# Mutating a nanobody against an archaeal sulfopyruvate decarboxylase

Target, sulfopyruvate decarboxylase: MKRVDILRVVLRVAVETKGFIISNIGFTSRELYHIGDRDANFYMLGSMGMCGSIALGLAVSLPAKKIIAIEGDGSILMNLGSLATAANIAPANLTILIVDNEAHSSTGFQPTFTAGVTDLAAVAEGAGIKDVATVHDVNELESKLSDALRSDNLTLIVAKSEKSWEDVPVIDLDPVKIKNRFISALRADSEE

Starting binder, a 120-residue nanobody: QVQLQESGGGLVQAGGSLRLSCAASGSNLSKDEAGWYRQAPGKQRELLASIRGGIVAYYADSVKDRFTISRDNAKNTVYLQINSLKPEDTAVYYCNSLTFLDGGTSALYWGQGTQVTVSS

In silico complex, binder last:
Amino acid sequence: MKRVDILRVVLRVAVETKGFIISNIGFTSRELYHIGDRDANFYMLGSMGMCGSIALGLAVSLPAKKIIAIEGDGSILMNLGSLATAANIAPANLTILIVDNEAHSSTGFQPTFTAGVTDLAAVAEGAGIKDVATVHDVNELESKLSDALRSDNLTLIVAKSEKSWEDVPVIDLDPVKIKNRFISALRADSEE
Amino acid sequence: QVQLQESGGGLVQAGGSLRLSCAASGSNLSKDEAGWYRQAPGKQRELLASIRGGIVAYYADSVKDRFTISRDNAKNTVYLQINSLKPEDTAVYYCNSLTFLDGGTSALYWGQGTQVTVSS
């Protein structure tokens, strides 16, 4: 799967289920912005490795909202302890999606360890996450993600991605606007 | 308010072809991401193809050599040409439209579906 095709599925499912997306720094957020921007998308512009932790805090604070964290394999490897924290809290409304390209990085400096011996799904299971899946195609992803957002269980999905990226511009939004519109979208649904 | 209507399904012999149409009312499909799906009895709904802004965005590997998605903006219609049909292509075929508006609003619309039945 290409990362952009993964992100198109996430967007489609999030719109259908009224899900809120927290997306990892870098090309993940740039591609998501280009594919389909909405107030319910929060783009990380810094703090690599913190996407899942922020999404966990939102899921705990807002149990009626569906929260989707989109992590990269390199990003989650920098903070594997976050998986244990997520597993122990186990919020029913959180889905963690790891985009795992087994990085042959666009810079070519280092592969990620998932190209070697590291299995992120096995790590997530070992950390105590009970609903874990690895998916390799768009239809498998859409099925698993849709089931996760309808379930009452913390779910982690590892989506195996090709070593590709889109030539997309940097996000041309004010970071304060991104935060404010996201908070407003979260609050608008709670008033109902 | 927005409605999608599929047409062009029916019974066809194996090796045959159909052109499915998805006509929209109450929206402008030219800016949306439009997709074609199918669902066979007892199976999950499967994405086959999608088109955004006149550019093909996706084909499933199972169909990419036989199926072609296209758009006619003047008719506000999306097509799926389905060729070299096999009995395993028997399903209800659905279109959808995913709209992203400038104010950060998004909406997903589904058609009611059109039956395709491929006989051996």

The site was mostly helical and rich in charged residues. One target helix presented Arg8, Leu11, Arg12, Val15 and Glu16, and another supplied Val138, Asn139 and Glu142. A helix ending at Ile35 led into a loop, Gly36 to Asp39, that completed the surface. Numbering is sequential along each chain and follows no antibody scheme.

The starting nanobody used both its CDR loops and its framework. Glu33 in CDR1 formed a salt bridge with target Arg12, while CDR2 reached target Arg8, Ile35 and Val138. CDR3 lay across the first helix and the loop. Framework residues Tyr37, Leu47 and Trp110 added hydrogen bonds.

All structures were modelled, and each mutation's effect on binding was computed rather than measured. Every variant was built from, and compared with, the best design so far, called the incumbent.

## 1. L108A

The CDR3 mutation L108A ranked far lower than the starting design. Leu108 had rested against target Glu16, and with alanine there the nanobody could not be placed reliably. Leucine can cover the methylene groups of a glutamate side chain, so shortening it probably removed useful packing. The starting design remained the incumbent.

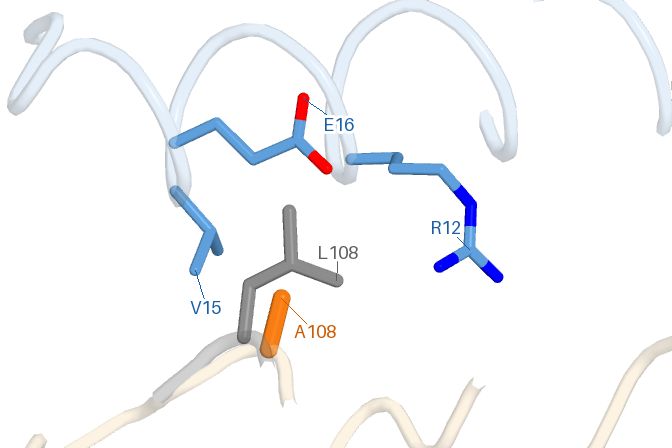
L108A near target Arg12, Val15 and Glu16, with the old side chain in gray, the new one in orange and target residues in blue. These views use one predicted model apiece and draw its polar contacts as dashes; a bond that most other predictions lack is treated as absent in the text.

## 2. Y58T and S106R

With Y58T in CDR2 and S106R in CDR3, predicted binding was much weaker. Tyr58 had touched target Val138 and Ser106 had touched target Val15, but the variant gave no trustworthy model of the complex. Threonine offers a valine less surface than an aromatic ring does, and arginine brings bulk and charge to a nonpolar contact. Either could have been responsible, and neither was kept.

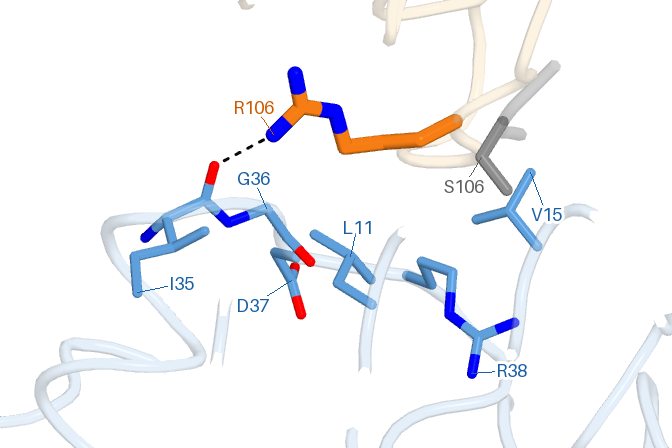
S106R among target Leu11, Val15 and Ile35 to Arg38.

## 3. A57I

Computed binding went up with A57I in CDR2. Like alanine, isoleucine lay against target Arg8, and its larger hydrocarbon side chain may have covered more of the arginine's aliphatic stem. The gain came even though binder Leu98 lost its contact with target Arg12. This variant became the incumbent.

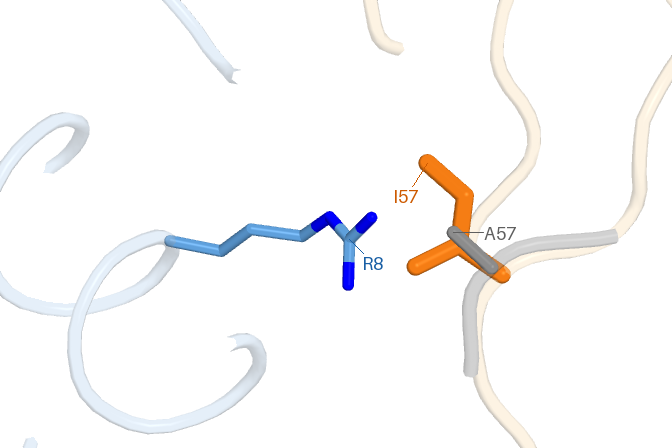
A57I beside target Arg8.

## 4. E33A and S106D

Combining E33A in CDR1 with S106D in CDR3 was predicted to be very harmful. No dependable binding arrangement emerged. Alanine could not preserve the salt bridge from Glu33 to target Arg12, and aspartate put a carboxylate where Ser106 had met the nonpolar target Val15. Both were plausible costs, but the pair could not be disentangled. The A57I design stayed in place.

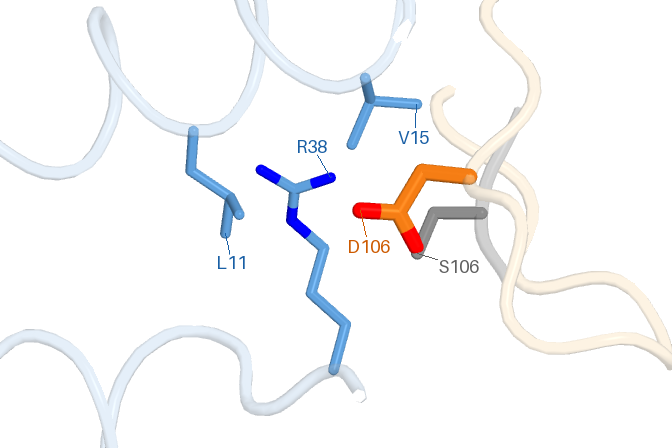
S106D overlaid on the earlier design's pose, with target Leu11, Val15 and Arg38.

## 5. L108A with Ile57 present

L108A was tried again, now on the A57I incumbent, and ranked far lower. As before, removing the leucine that leaned on target Glu16 left the nanobody without a convincing placement. The same result in two backgrounds strengthened the inference that position 108 needed more than a methyl group. Leucine was retained.

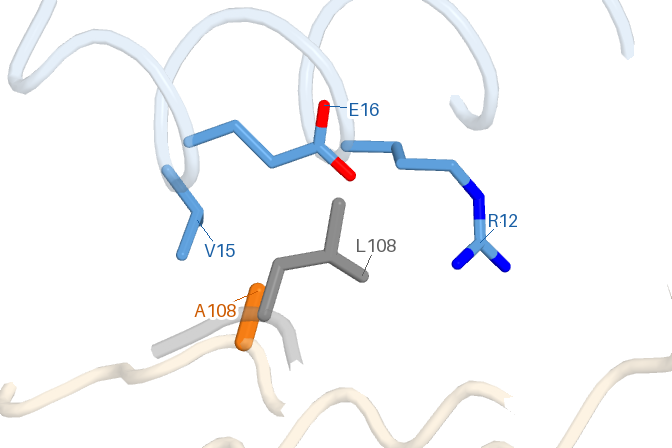
L108A with target Arg12, Val15 and Glu16.

## 6. G103S and S106A

A variant carrying two CDR3 mutations, G103S and S106A, was predicted to bind more tightly. Position 103 only grazed target Asp39, whether as glycine or serine, and position 106 stayed against target Val15.

Dropping the hydroxyl at 106 may have made a better match for the valine, while replacing Gly103 may have reduced the loop's flexibility. Neither mutation was tried alone, so the credit belonged to the pair. Both joined Ile57 in the new incumbent.

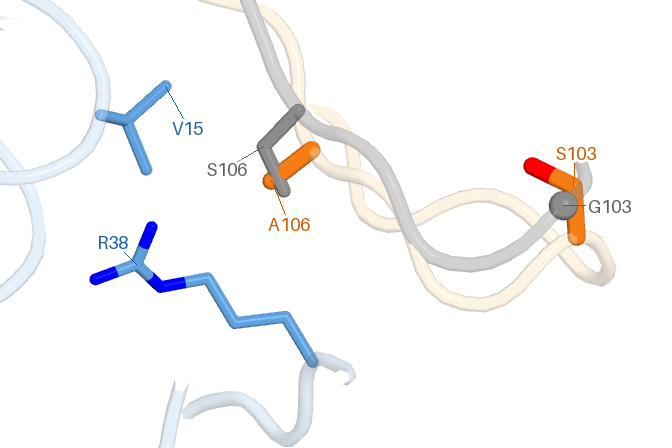
S106A and G103S, shown with target Val15 and Arg38.

## 7. F100M

F100M in CDR3 left computed binding about level. Phe100 had contacted target Leu11, Gly36 and Asp37, and methionine kept Leu11 and Gly36. Elsewhere, binder Tyr37 lost its hydrogen bond to target Glu142. A flexible hydrophobic side chain apparently could stand in for the ring, but it brought no advantage and the incumbent kept Phe100.

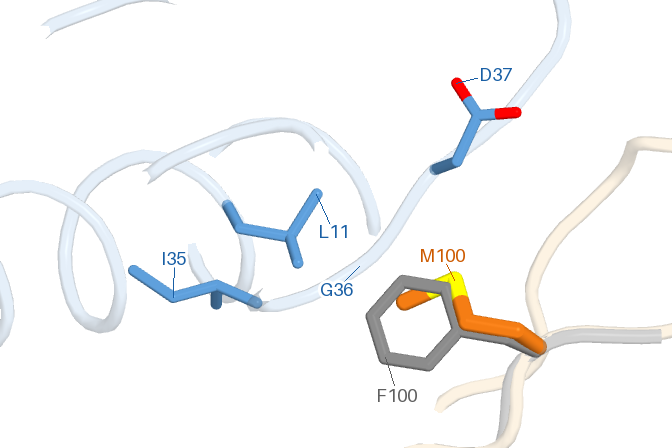
F100M near target Leu11, Ile35, Gly36 and Asp37.

## 8. A106T

Computed binding went down sharply with A106T in CDR3. Threonine still met target Val15, as alanine had, so the contacts alone did not explain the drop. Its branched, partly polar side chain may have been awkward in a tight space. That reading also fitted the serine of the starting design and the poorly ranked pairs containing arginine or aspartate here. Ala106 stayed.

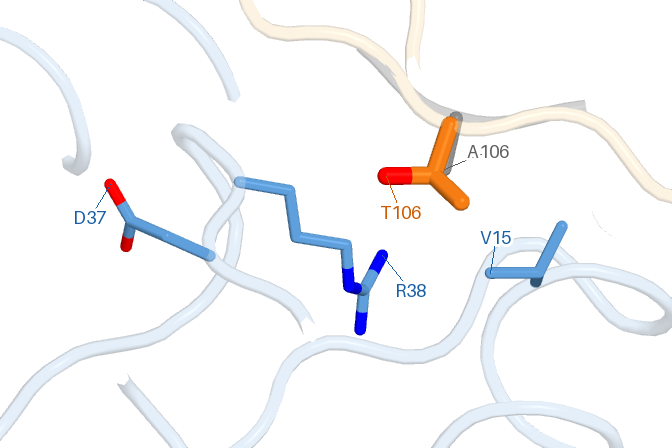
A106T with target Val15, Asp37 and Arg38.

## 9. E33V and Y58H

Together, E33V in CDR1 and Y58H in CDR2 ranked far below the incumbent. The modelled complex was too uncertain for new contacts to be read. Valine could not replace the charge that Glu33 offered target Arg12, and histidine was a smaller, more polar partner for target Val138 than tyrosine. Both positions had only been changed in double mutants, so their separate importance remained unresolved. The pair was discarded.

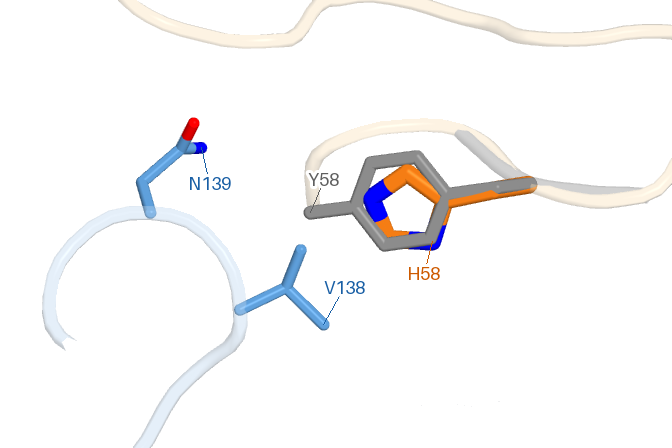
Y58H overlaid on the earlier design's pose, beside target Val138 and Asn139.

## 10. G104L

The CDR3 variant G104L was predicted to bind much more weakly. Gly104 had made a backbone-to-backbone hydrogen bond with target Asp39, whereas leucine merely pressed against that residue. Glycine permits close approaches and backbone angles that other residues disfavor, so a side chain may have disturbed the fit between the two loops. The incumbent was unchanged.

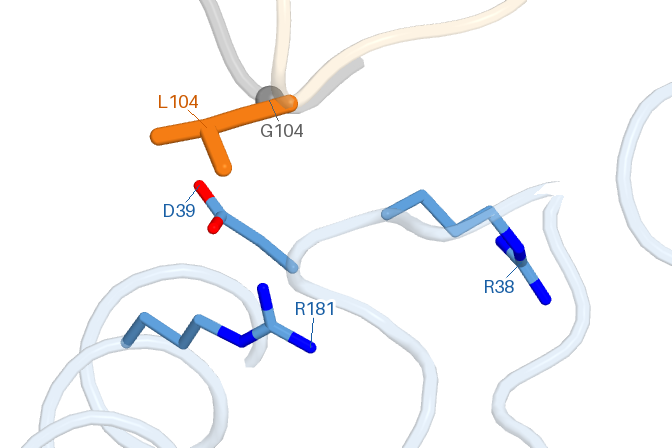
G104L near target Arg38, Asp39 and Arg181.

## 11. F100W

F100W in CDR3 was predicted to be harmless, ranking about even with the incumbent. Tryptophan preserved the packing against target Leu11 and Gly36 and made a hydrogen bond to the backbone of target Asp37, a residue that phenylalanine had simply touched. The bond may only have repaid the cost of taking polar groups out of water. Along with F100M, this suggested that several large hydrophobic residues suited the position. Phe100 was carried forward.

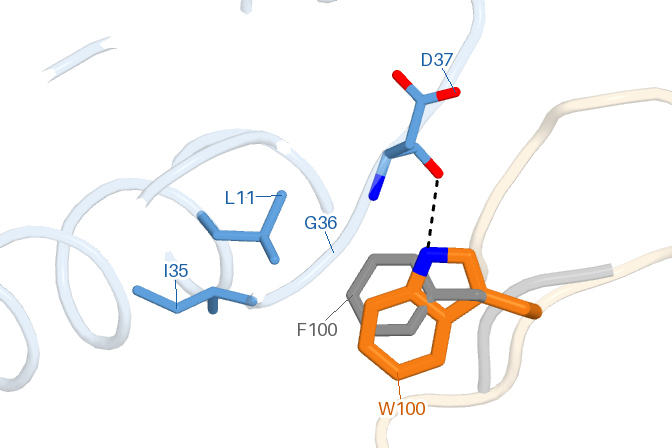
F100W among target Leu11, Ile35, Gly36 and Asp37.

## 12. G104W

Predicted binding was far weaker with G104W in CDR3. Where glycine had paired its backbone with that of target Asp39, the tryptophan variant yielded no credible bound structure. As with leucine, the likely difficulty was accommodating a bulky residue where the two main chains met. The mutation was set aside.

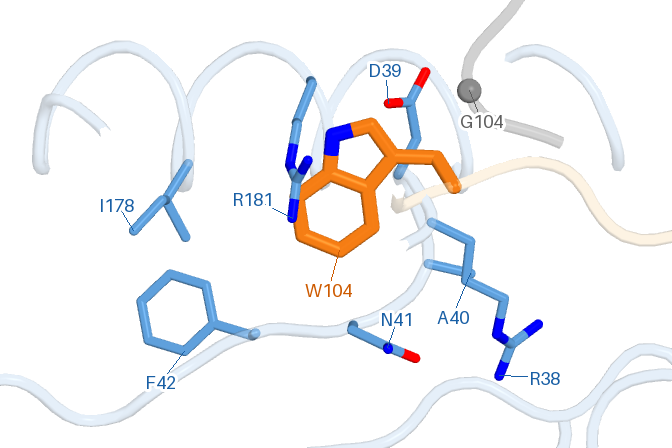
G104W overlaid on the earlier design's pose, with target Arg38 to Phe42, Ile178 and Arg181.

## 13. L108I

L108I in CDR3 ranked lower, though the drop was smaller than those seen with alanine. Leucine had contacted target Glu16, while isoleucine reached target Arg12 and Val15 as well. Binder Asn96 also gained a hydrogen bond to target Arg12.

These added contacts did not account for the loss. Because the two residues are isomers, shape probably mattered alongside size, with branching next to the backbone fitting less comfortably. The incumbent kept Leu108.

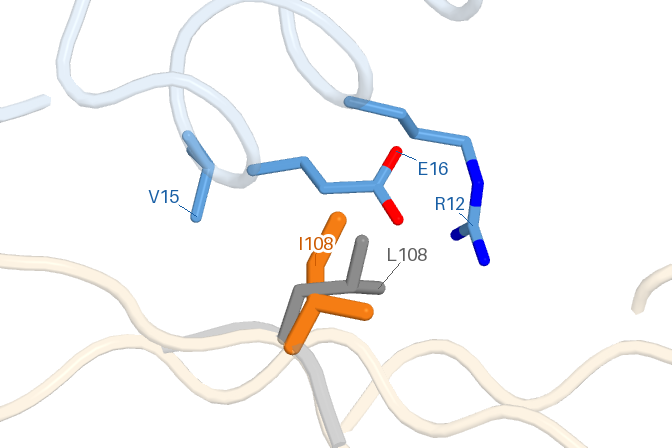
L108I beside target Arg12, Val15 and Glu16.

## 14. I57L

The CDR2 mutation I57L was predicted to be helpful. Both side chains sat against target Arg8, so no new partner explained the gain. Leucine branches farther from the backbone and may have followed the arginine's stem more closely, while retaining the bulk that alanine lacked. This variant became the incumbent, with Ser103 and Ala106 carried along.

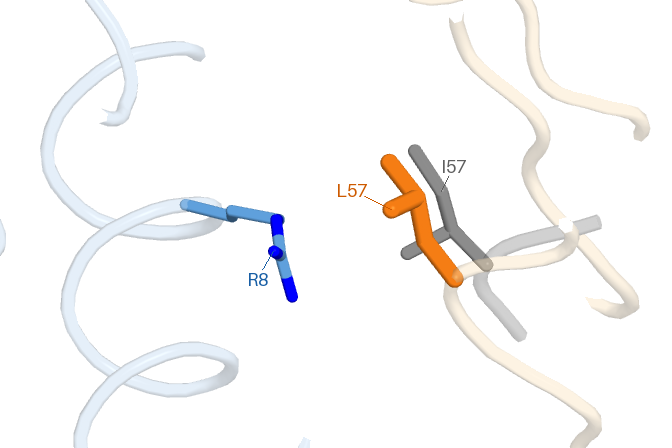
I57L next to target Arg8.

## 15. G104F

With G104F in CDR3, computed binding fell steeply. Phenylalanine kept glycine's backbone hydrogen bond to target Asp39 and added packing against target Arg38, so the contacts gave no evident reason for the fall. Loss of that bond therefore could not explain every result at position 104. Backbone strain or crowding was an inference that fitted leucine, tryptophan and phenylalanine alike. Gly104 was kept.

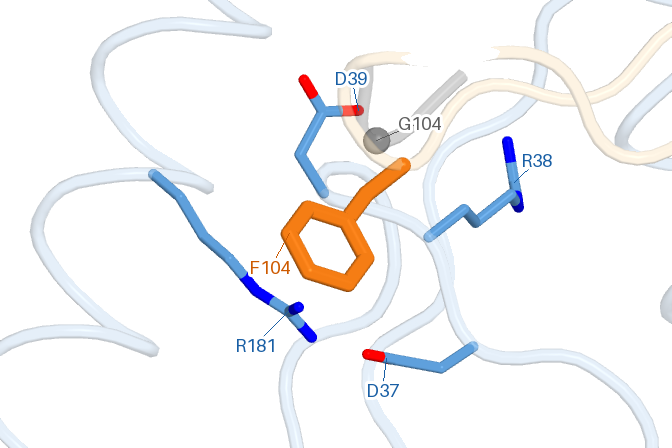
G104F with target Asp37, Arg38, Asp39 and Arg181.

## The final design

The best design overall was variant 14: QVQLQESGGGLVQAGGSLRLSCAASGSNLSKDEAGWYRQAPGKQRELLASIRGGIVLYYADSVKDRFTISRDNAKNTVYLQINSLKPEDTAVYYCNSLTFLDSGTAALYWGQGTQVTVSS

It differed from the start by A57L, G103S and S106A, ranked far higher, and had a confidently predicted interface. Its model also showed framework contacts absent at the start: a hydrogen bond from Gln44 to target Ser143 and a salt bridge from Arg45 to target Glu16. Neither could be traced to a particular mutation.

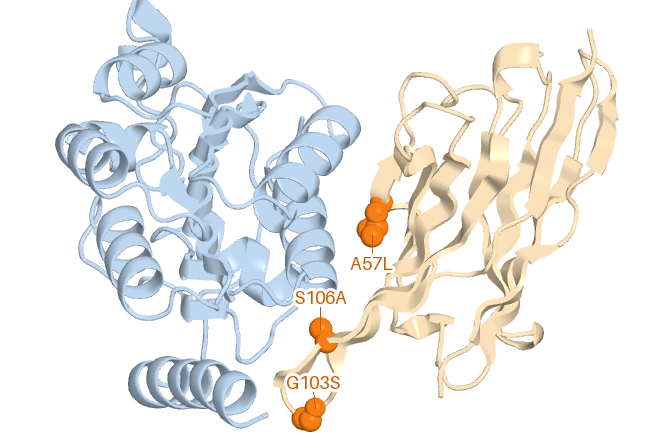
The whole final complex, with the target in pale blue, the binder in pale orange and side chains that differ from the start as orange spheres.

## What this target wants from a binder

The predictions favored well-shaped nonpolar side chains along the target's first helix, even against charged residues. Leucine was the best residue tried at binder position 57, facing target Arg8, and at 108, facing target Glu16. Position 106, facing target Val15, appeared to need a small residue, with alanine favored in combination with Ser103. Position 100 was more permissive, accepting phenylalanine, methionine or tryptophan over target Leu11 and Gly36.

The favored design also retained a polar network. Binder Glu33 and Tyr37 engaged target Arg12, Tyr37 also reached target Glu142, and Trp110 bonded to target Glu16. Hydrogen bonds involving backbone joined binder Leu47, Arg52 and Gly104 to target Asn139, Ile35 and Asp39, respectively. The framework positions and Arg52 were never varied, and the case for keeping Glu33, or Tyr58 against target Val138, rested on double mutants.

The predictions argued against bulk at 104, threonine at 106, and alanine or isoleucine at 108, and less certainly against charge at 106. Extra contacts alone did not ensure stronger predicted binding, and the favored mutations were modest changes of size, shape or polarity at positions that already touched the target.